# Mutating a minibinder against a Tat pathway signal sequence domain protein

The target is a Tat pathway signal sequence domain protein from Alphaproteobacteria.

Target sequence: MPAVVLGQSTQSTQSTQSTQDTSSRLSLELNAVQDVSGSCRLTFLARNGTGVAIDQAVFETVIFDTSGGVVSLSLFDFRDLPADRPRVRQFELPAMACDSVGQALINGASSCIVDGTESGICDESLLLSSRISVDLLG

Starting binder: QNRYYERYLELEERFGGKSPDIREIFEKYEAEFEEYYRQGDEEGLEKVFHRFAGEMFMYLRANDPKLGREFLKMLRIVLEQ

In silico complex, binder last:
């Protein structure tokens, strides 16, 4: 019989309640910076708590040095961000030592594709944080 | 790297008349740009441009986001070229 269907599929479906709490945000955390061969590698932990799979998320990102000068404008391609699955994304700032990085600013989504079309969810649900001394602003 | 001073002057022509606050930011950096240019100090021009751009962009982002987006488009040309 489809008794296998009885408990597991129903219970698994209803466990989605944990994704409906106050964590309904697209969380980007600046997790680490590391000097790599004359460049500064930024590591982000992305957690898509929106409940909706994001097929592509690209953010316009502005990097300030420690004197407040703008030294980099880059598109950070976070690629696909499946619902409720964390992703680690890394980006390198060429020819820049990590100790000269002052702040990083997520200036807005350049692309945010949900189910094949552009969505505002990447901007509307964005939650930013940093675990390190470099602030992540939005 | 003479393009940093050239690009600063182009930004002043395009944005300098938009408000007194914007003009004040340009005026804050004017003497420093002129002195580095007179000395032929390309590294100094680059560093003062980065500081100027950071201050102007953050002001515009907070106070006139539409102009801020226009400013960022022109800034990208300088930083990526």

Every structure and every effect on binding described here is predicted by computation, not measured.

## R61T+E80I

Problem: Binder R61 rests on target L105 and hydrogen-bonds to N107 and the G138 backbone; binder E80 grazes target L73. How does this candidate compare with the start?

Solution: It ranks far lower and cannot be placed reliably, so the start remains the working design. Threonine probably falls short of arginine's partners, though E80I may contribute.

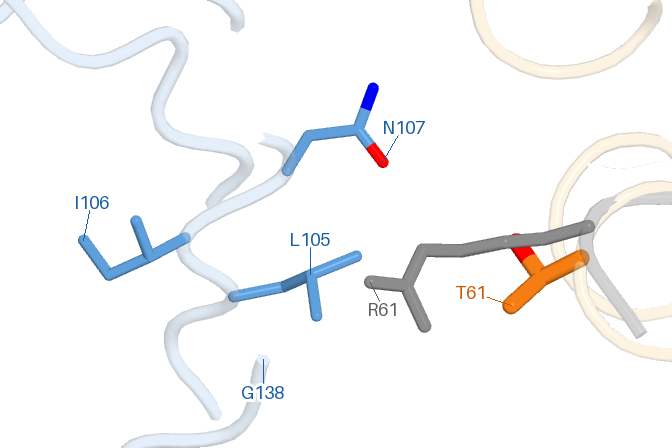
R61T near target L105, N107 and G138, with the old side chain gray, the new one orange and target residues blue. Throughout, dashed lines are the polar contacts of just the one model drawn; the description keeps to bonds found in a majority of the models.

## H50M+F57Y+R76Y

Problem: Binder H50 lies along target G69, V70 and V71, F57 meets target L105, and R76 touches target L73 and forms a salt bridge with E60. What follows from replacing all three?

Solution: The candidate ranks far lower, with its position uncertain. Tyrosine cannot preserve the salt bridge, one plausible cost.

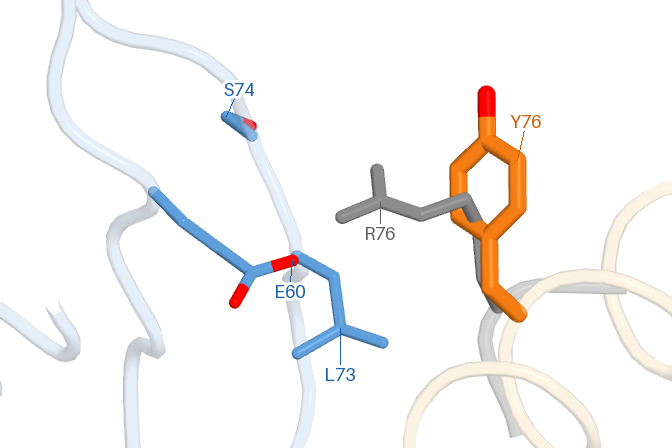
R76Y overlaid on the earlier pose, near target E60 and L73.

## R51D+M58R+L75Q

Problem: Binder R51 skims target S67 and G69, M58 contacts target F64, and L75 contacts target V70 and L73. How do these polar replacements fare?

Solution: They are computed to be strongly unfavorable, leaving no dependable binding mode. Polar groups likely suit these hydrophobic partners poorly.

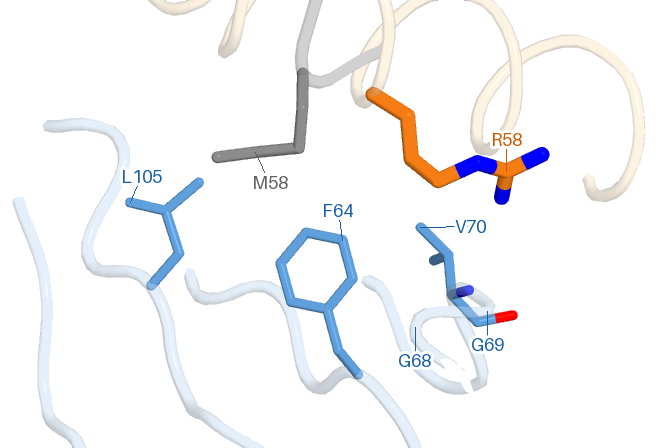
M58R near target F64 and L105.

## G54W+L72H

Problem: Binder G54 lightly touches target F64, G68 and V70, while L72 leans on target L73. What do two rings do here?

Solution: This candidate ranks far lower and has no trustworthy placement. Tryptophan may overfill the space above glycine, but histidine could also hurt.

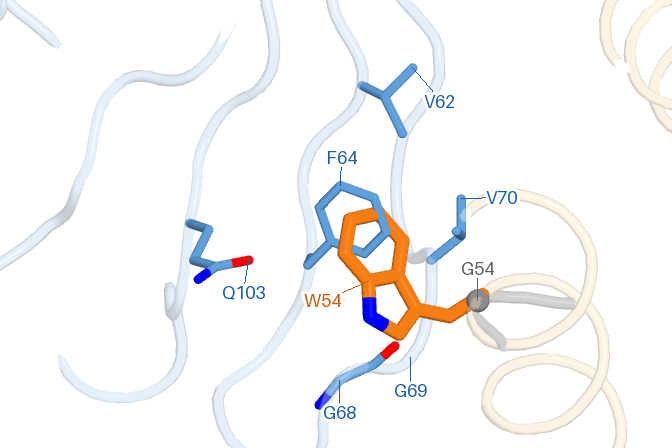
G54W overlaid on the earlier pose, near target F64, G68 and V70.

## F57R+L79F+E80L

Problem: Binder F57 meets target L105, L79 covers target V70, S72 and L73, and E80 grazes target L73. How does this combination rank?

Solution: Far lower, with the complex left uncertain. A charge beside target L105 or extra bulk at binder position 79 could be responsible.

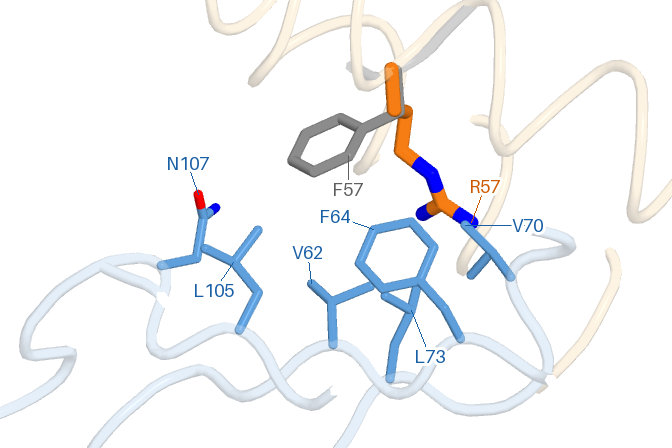
F57R overlaid on the earlier pose, near target V62, F64 and L105.

## R51Q+F57Y+E80D

Problem: Binder R51 skims target S67 and G69, F57 meets target L105, and E80 grazes target L73. What do these modest substitutions do?

Solution: They are computed to be strongly unfavorable. Q51 keeps the light contacts, D80 loses its own, and Y57 trades target L105 for a hydrogen bond to N107. That bond may not repay the lost packing.

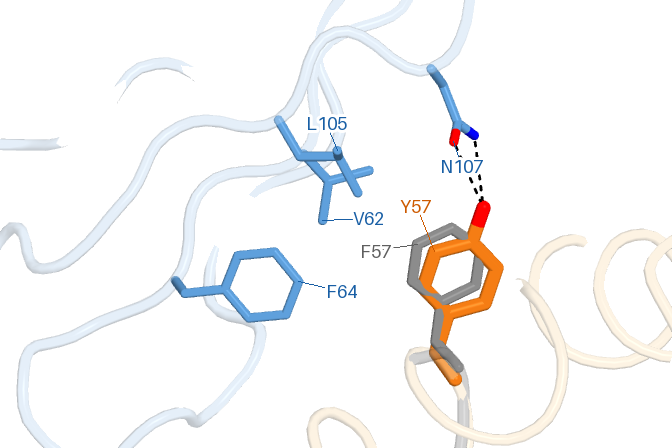
F57Y near target L105 and N107.

## R51T+R76L+L79M

Problem: Binder R51 skims target S67 and G69, R76 pairs with target E60 and touches L73, and L79 covers target V70, S72 and L73. Where does this candidate land?

Solution: It ranks far lower, without a credible pose. Removing the charge opposite target E60 is again a suspect.

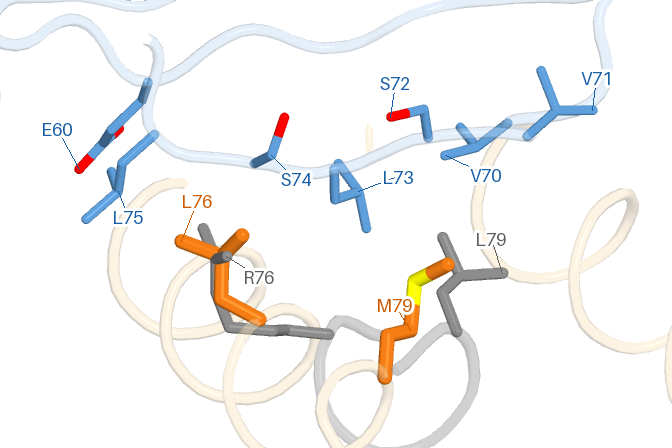
R76L+L79M near target E60, V70, S72 and L73.

## F57Y+E80D

Problem: Binder F57 meets target L105 and E80 grazes target L73. How do these mutations fare with R51 retained?

Solution: The pair ranks lower. Y57 again bonds to target N107, and D80 brushes L73. The drop is smaller than with R51Q included, suggesting that R51 helps despite its faint contacts.

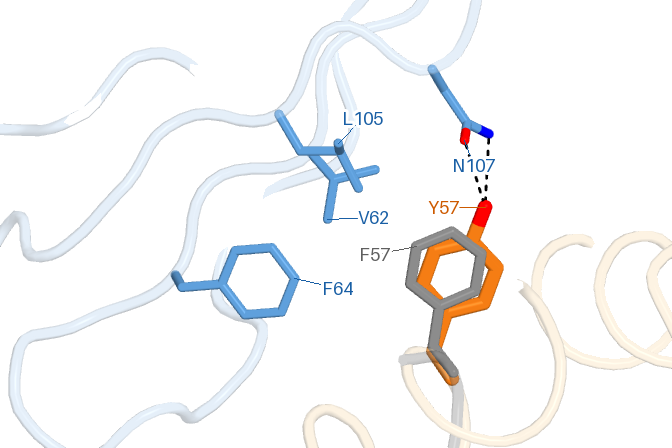
F57Y near target F64, L105 and N107.

## R61Q+L72K

Problem: Binder R61 engages target L105, N107 and G138, and L72 leans on target L73. What is the effect of moving the positive charge?

Solution: It is computed to be strongly unfavorable, and the binder's placement is doubtful. Lysine may sit badly at a hydrophobic contact, although R61Q is not tested separately.

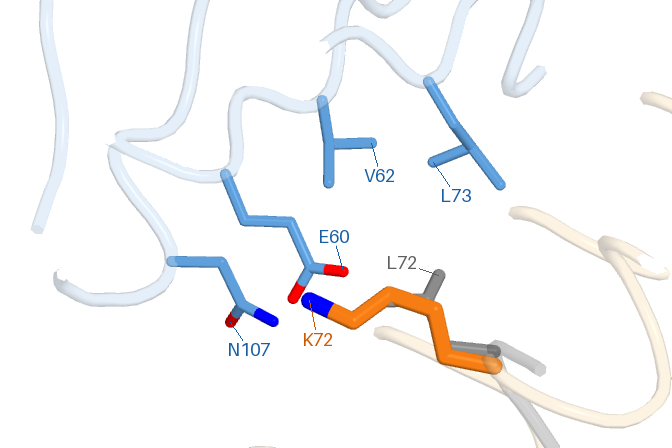
L72K overlaid on the earlier pose, near target V62 and L73.

## R61D+R76F

Problem: Binder R61 engages target L105, N107 and G138; R76 engages target E60 and L73. What happens without both arginines?

Solution: The candidate ranks far lower and the binder shifts. D61 makes no lasting contact, while F76 spreads over target E60 to V62 and L73 to L75. Binder K73 takes over the salt bridge and L72 reaches target N107, but H50 loses target G69 and V71, and M58 loses target F64. The new contacts apparently cannot offset the old.

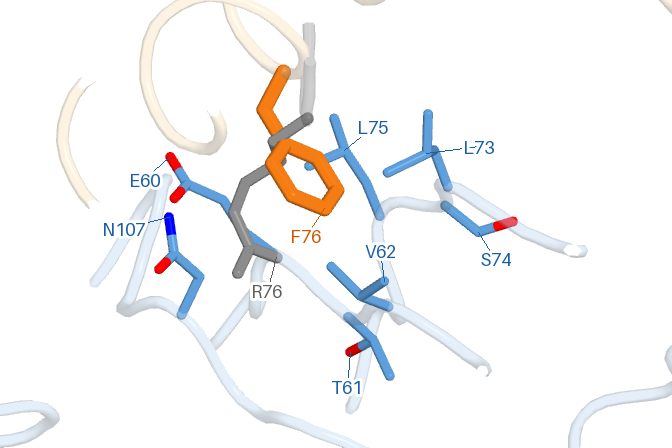
R76F near target E60, V62 and L73, with the old binder overlaid on the new pose.

## H50R+F57V

Problem: Binder H50 lies along target G69 to V71, its backbone bonded to that of V70, and F57 meets target L105. How does this pair compare?

Solution: It ranks higher and becomes the working design. R50 keeps target G69 and the backbone pairing, adding another hydrogen bond to the V70 backbone. V57 contacts target F64. Binder A53, M58 and L72 gain target V70, L137 and N107 respectively, while R61 loses its N107 bond. The smaller valine may let the helix settle closer, but neither mutation earns credit alone.

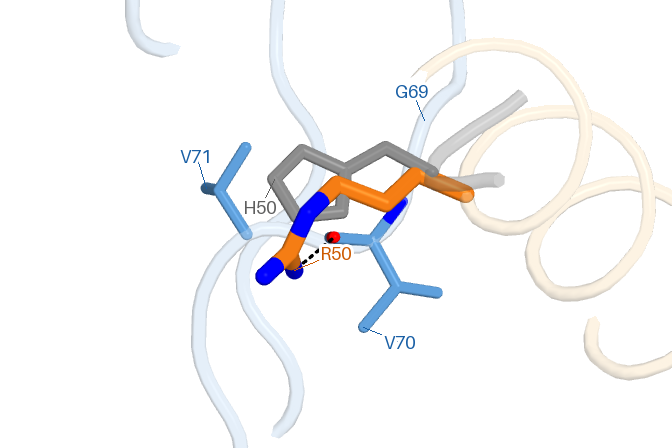
H50R near target G69, V70 and V71.

## R61V+R69S

Problem: Binder R61 now rests on target L105 and bonds to the G138 backbone; R69 brushes target N107. What does shortening both do?

Solution: The ranking is essentially unchanged, and the working design stays. V61 keeps target L105 and S69 still brushes N107. The G138 bond seems dispensable here, so lost hydrogen bonds alone may not explain the earlier results at this position.

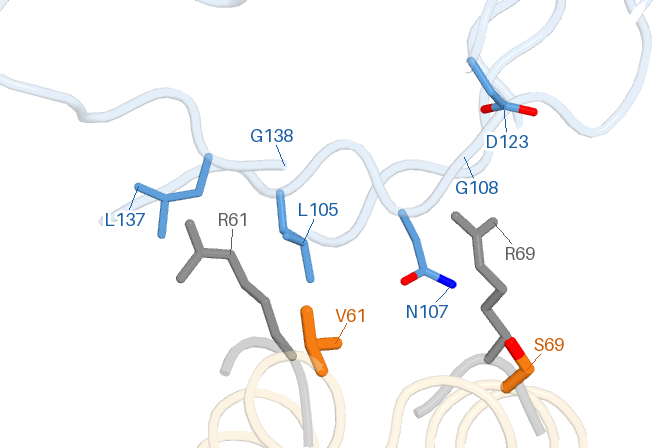
R61V+R69S near target L105, N107 and G138.

## R51K+R76E

Problem: Binder R51 skims target S67 to G69, and R76 pairs with target E60. How do a conserved charge and a reversed one fare together?

Solution: They are computed to be unfavorable. K51 keeps the same light contacts and R50 gains packing against target V70, but E76 puts a negative charge beside target E60. Repulsion is the likely cause.

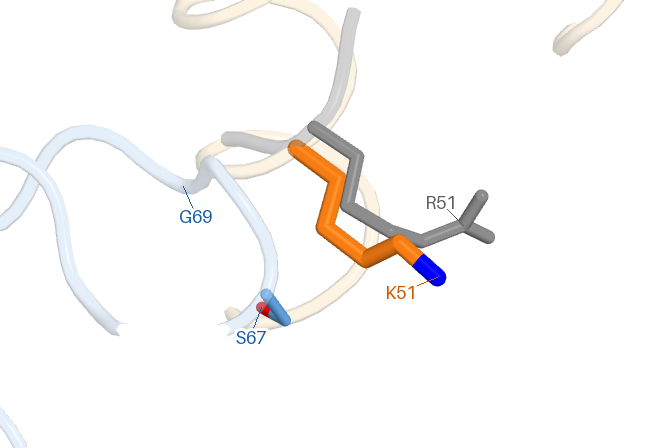
R51K near target S67 and G69.

## R50K+L72M+R76M

Problem: Binder R50 contacts target G69 and bonds to V70, L72 touches target V62 and N107, and R76 pairs with target E60. Where does this candidate rank?

Solution: Far lower. K50 touches target G69 and V70 and keeps the backbone pairing, but lacks the extra hydrogen bond. Both methionines touch target L73, and the salt bridge disappears. Added hydrophobic contact probably cannot replace these polar links.

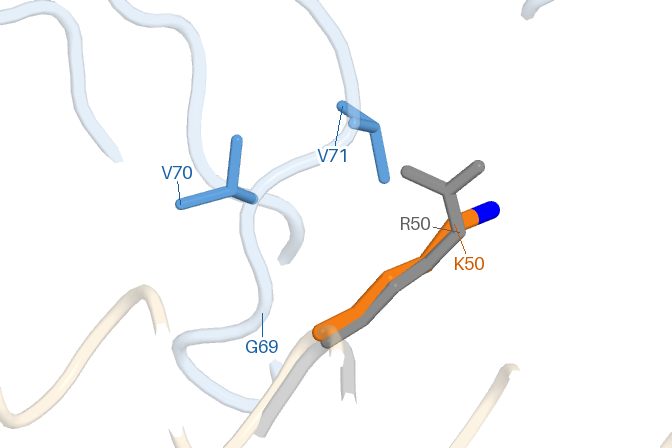
R50K near target G69 and V70.

## R61H+P65R

Problem: Binder R61 engages target L105 and G138, whereas P65 has no lasting target contact. What do these mutations bring?

Solution: They are computed to be favorable and join the working design. H61 lies against target L105, N107 and G138 and hydrogen-bonds to N107, while R65 grazes N107 and G138. Binder R50 and V57 gain packing against target V70 and V62 respectively. Histidine's compact polar ring may suit this mixed surface, though R65 could share the credit.

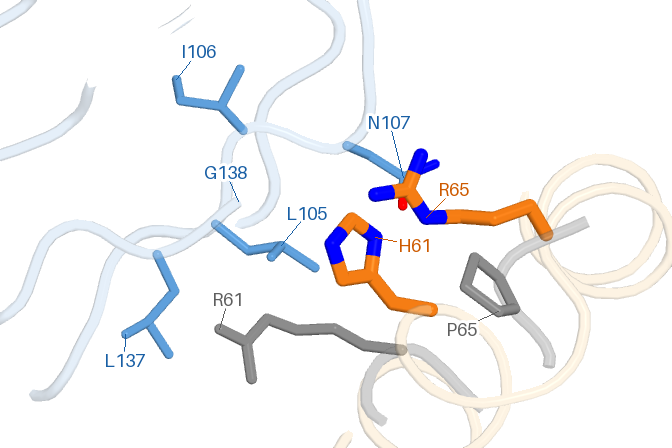
R61H+P65R near target L105, N107 and G138.

## R51N+A53L+G54V

Problem: Binder R51 skims target S67 to G69, A53 sits on target V70, and G54 lightly touches target F64, G68 and V70. What is their combined effect?

Solution: The candidate ranks far lower, with no reliable placement. As with G54W, added bulk may crowd a close approach; losing R51 may also count.

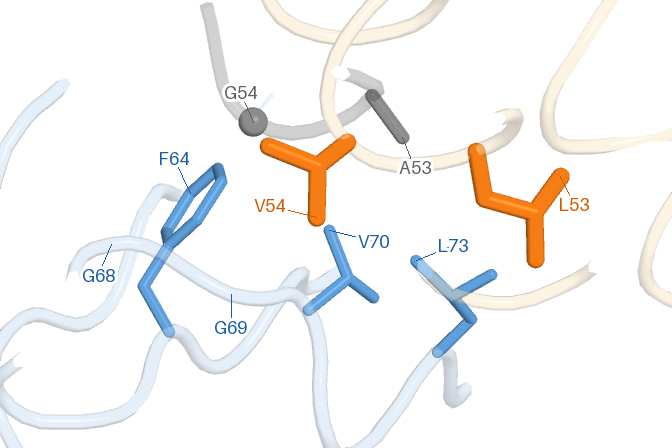
G54V+A53L near target F64, G68 and V70.

## D21E+R65P

Problem: Binder D21 makes no lasting target contact, and R65 grazes target N107 and G138. How does this pair rank?

Solution: It ranks lower. Neither new residue engages the target, which suggests that R65 is useful, although D21E could act indirectly.

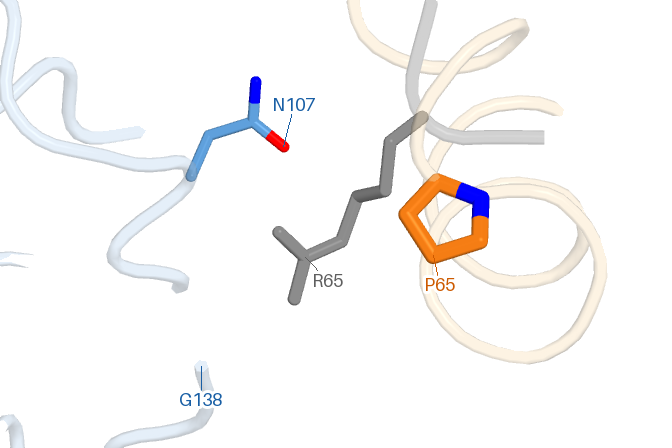
R65P near target N107 and G138.

## G16Y+M58L

Problem: Binder G16 makes no lasting target contact, while M58 touches target F64 and L137. What do the substitutions change?

Solution: The ranking holds about level, and neither is adopted. Y16 stays off the target, and L58 keeps F64 but loses L137, apparently a minor contact.

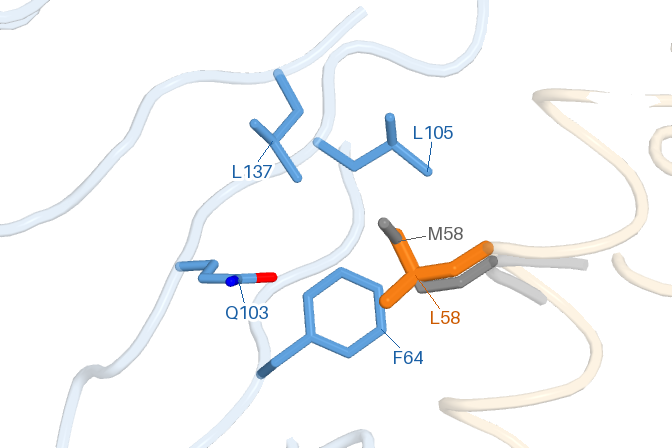
M58L near target F64 and L137.

## Y4F+E55D+M58L

Problem: Binder Y4 and E55 have no lasting target contacts, and M58 touches target F64 and L137. How does M58L fare in this company?

Solution: The candidate ranks higher and becomes the working design. F4 and D55 stay off the target, L58 keeps only F64, and binder R76 loses a hydrogen bond to the target L73 backbone. The contacts do not explain the gain.

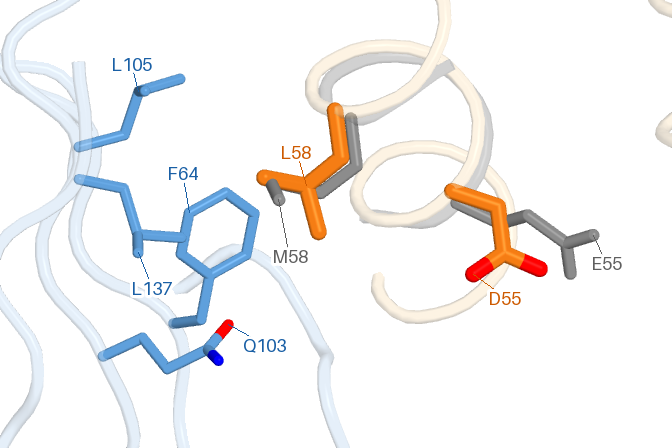
M58L+E55D near target F64 and L137.

## What the predictions favor

The best design carries Y4F+H50R+E55D+F57V+M58L+R61H+P65R. It ranks far higher than the start, with a confidently predicted interface.

Final binder: QNRFYERYLELEERFGGKSPDIREIFEKYEAEFEEYYRQGDEEGLEKVFRRFAGDMVLYLHANDRKLGREFLKMLRIVLEQ

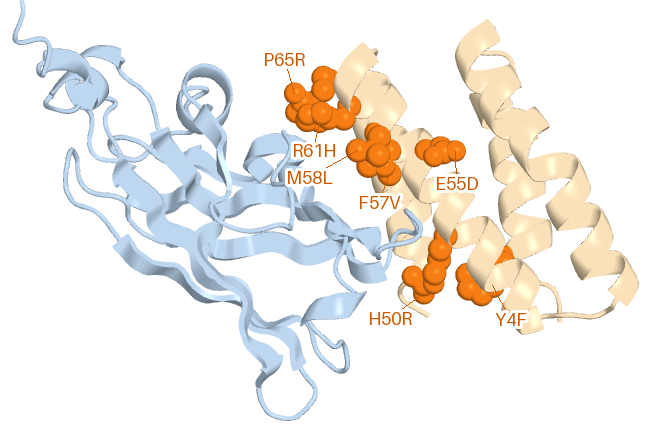
The final complex, with the target pale blue, the binder pale orange and side chains that differ from the start as orange spheres.

The predictions favor a hydrophobic center on binder helices 3 and 4: V57 against target V62 and F64, leucine or methionine at 58 against F64, and L72, L75 and L79 around target L73. Small A53 and G54 appear to leave room for target V70.

At the edges, they favor arginine at binder position 50, bonded to the target V70 backbone, and at 76, opposite target E60. Binder H61 combines packing on target L105 with a bond to N107, whose backbone also bonds to binder R65 in the final model. Binder R51 seems worth keeping.

Because mutations come in groups, individual preferences remain inferences. The predictions argue against bulk at binder positions 53 and 54, tyrosine or arginine at 57, polar groups in the hydrophobic center, and a neutral or acidic residue facing target E60.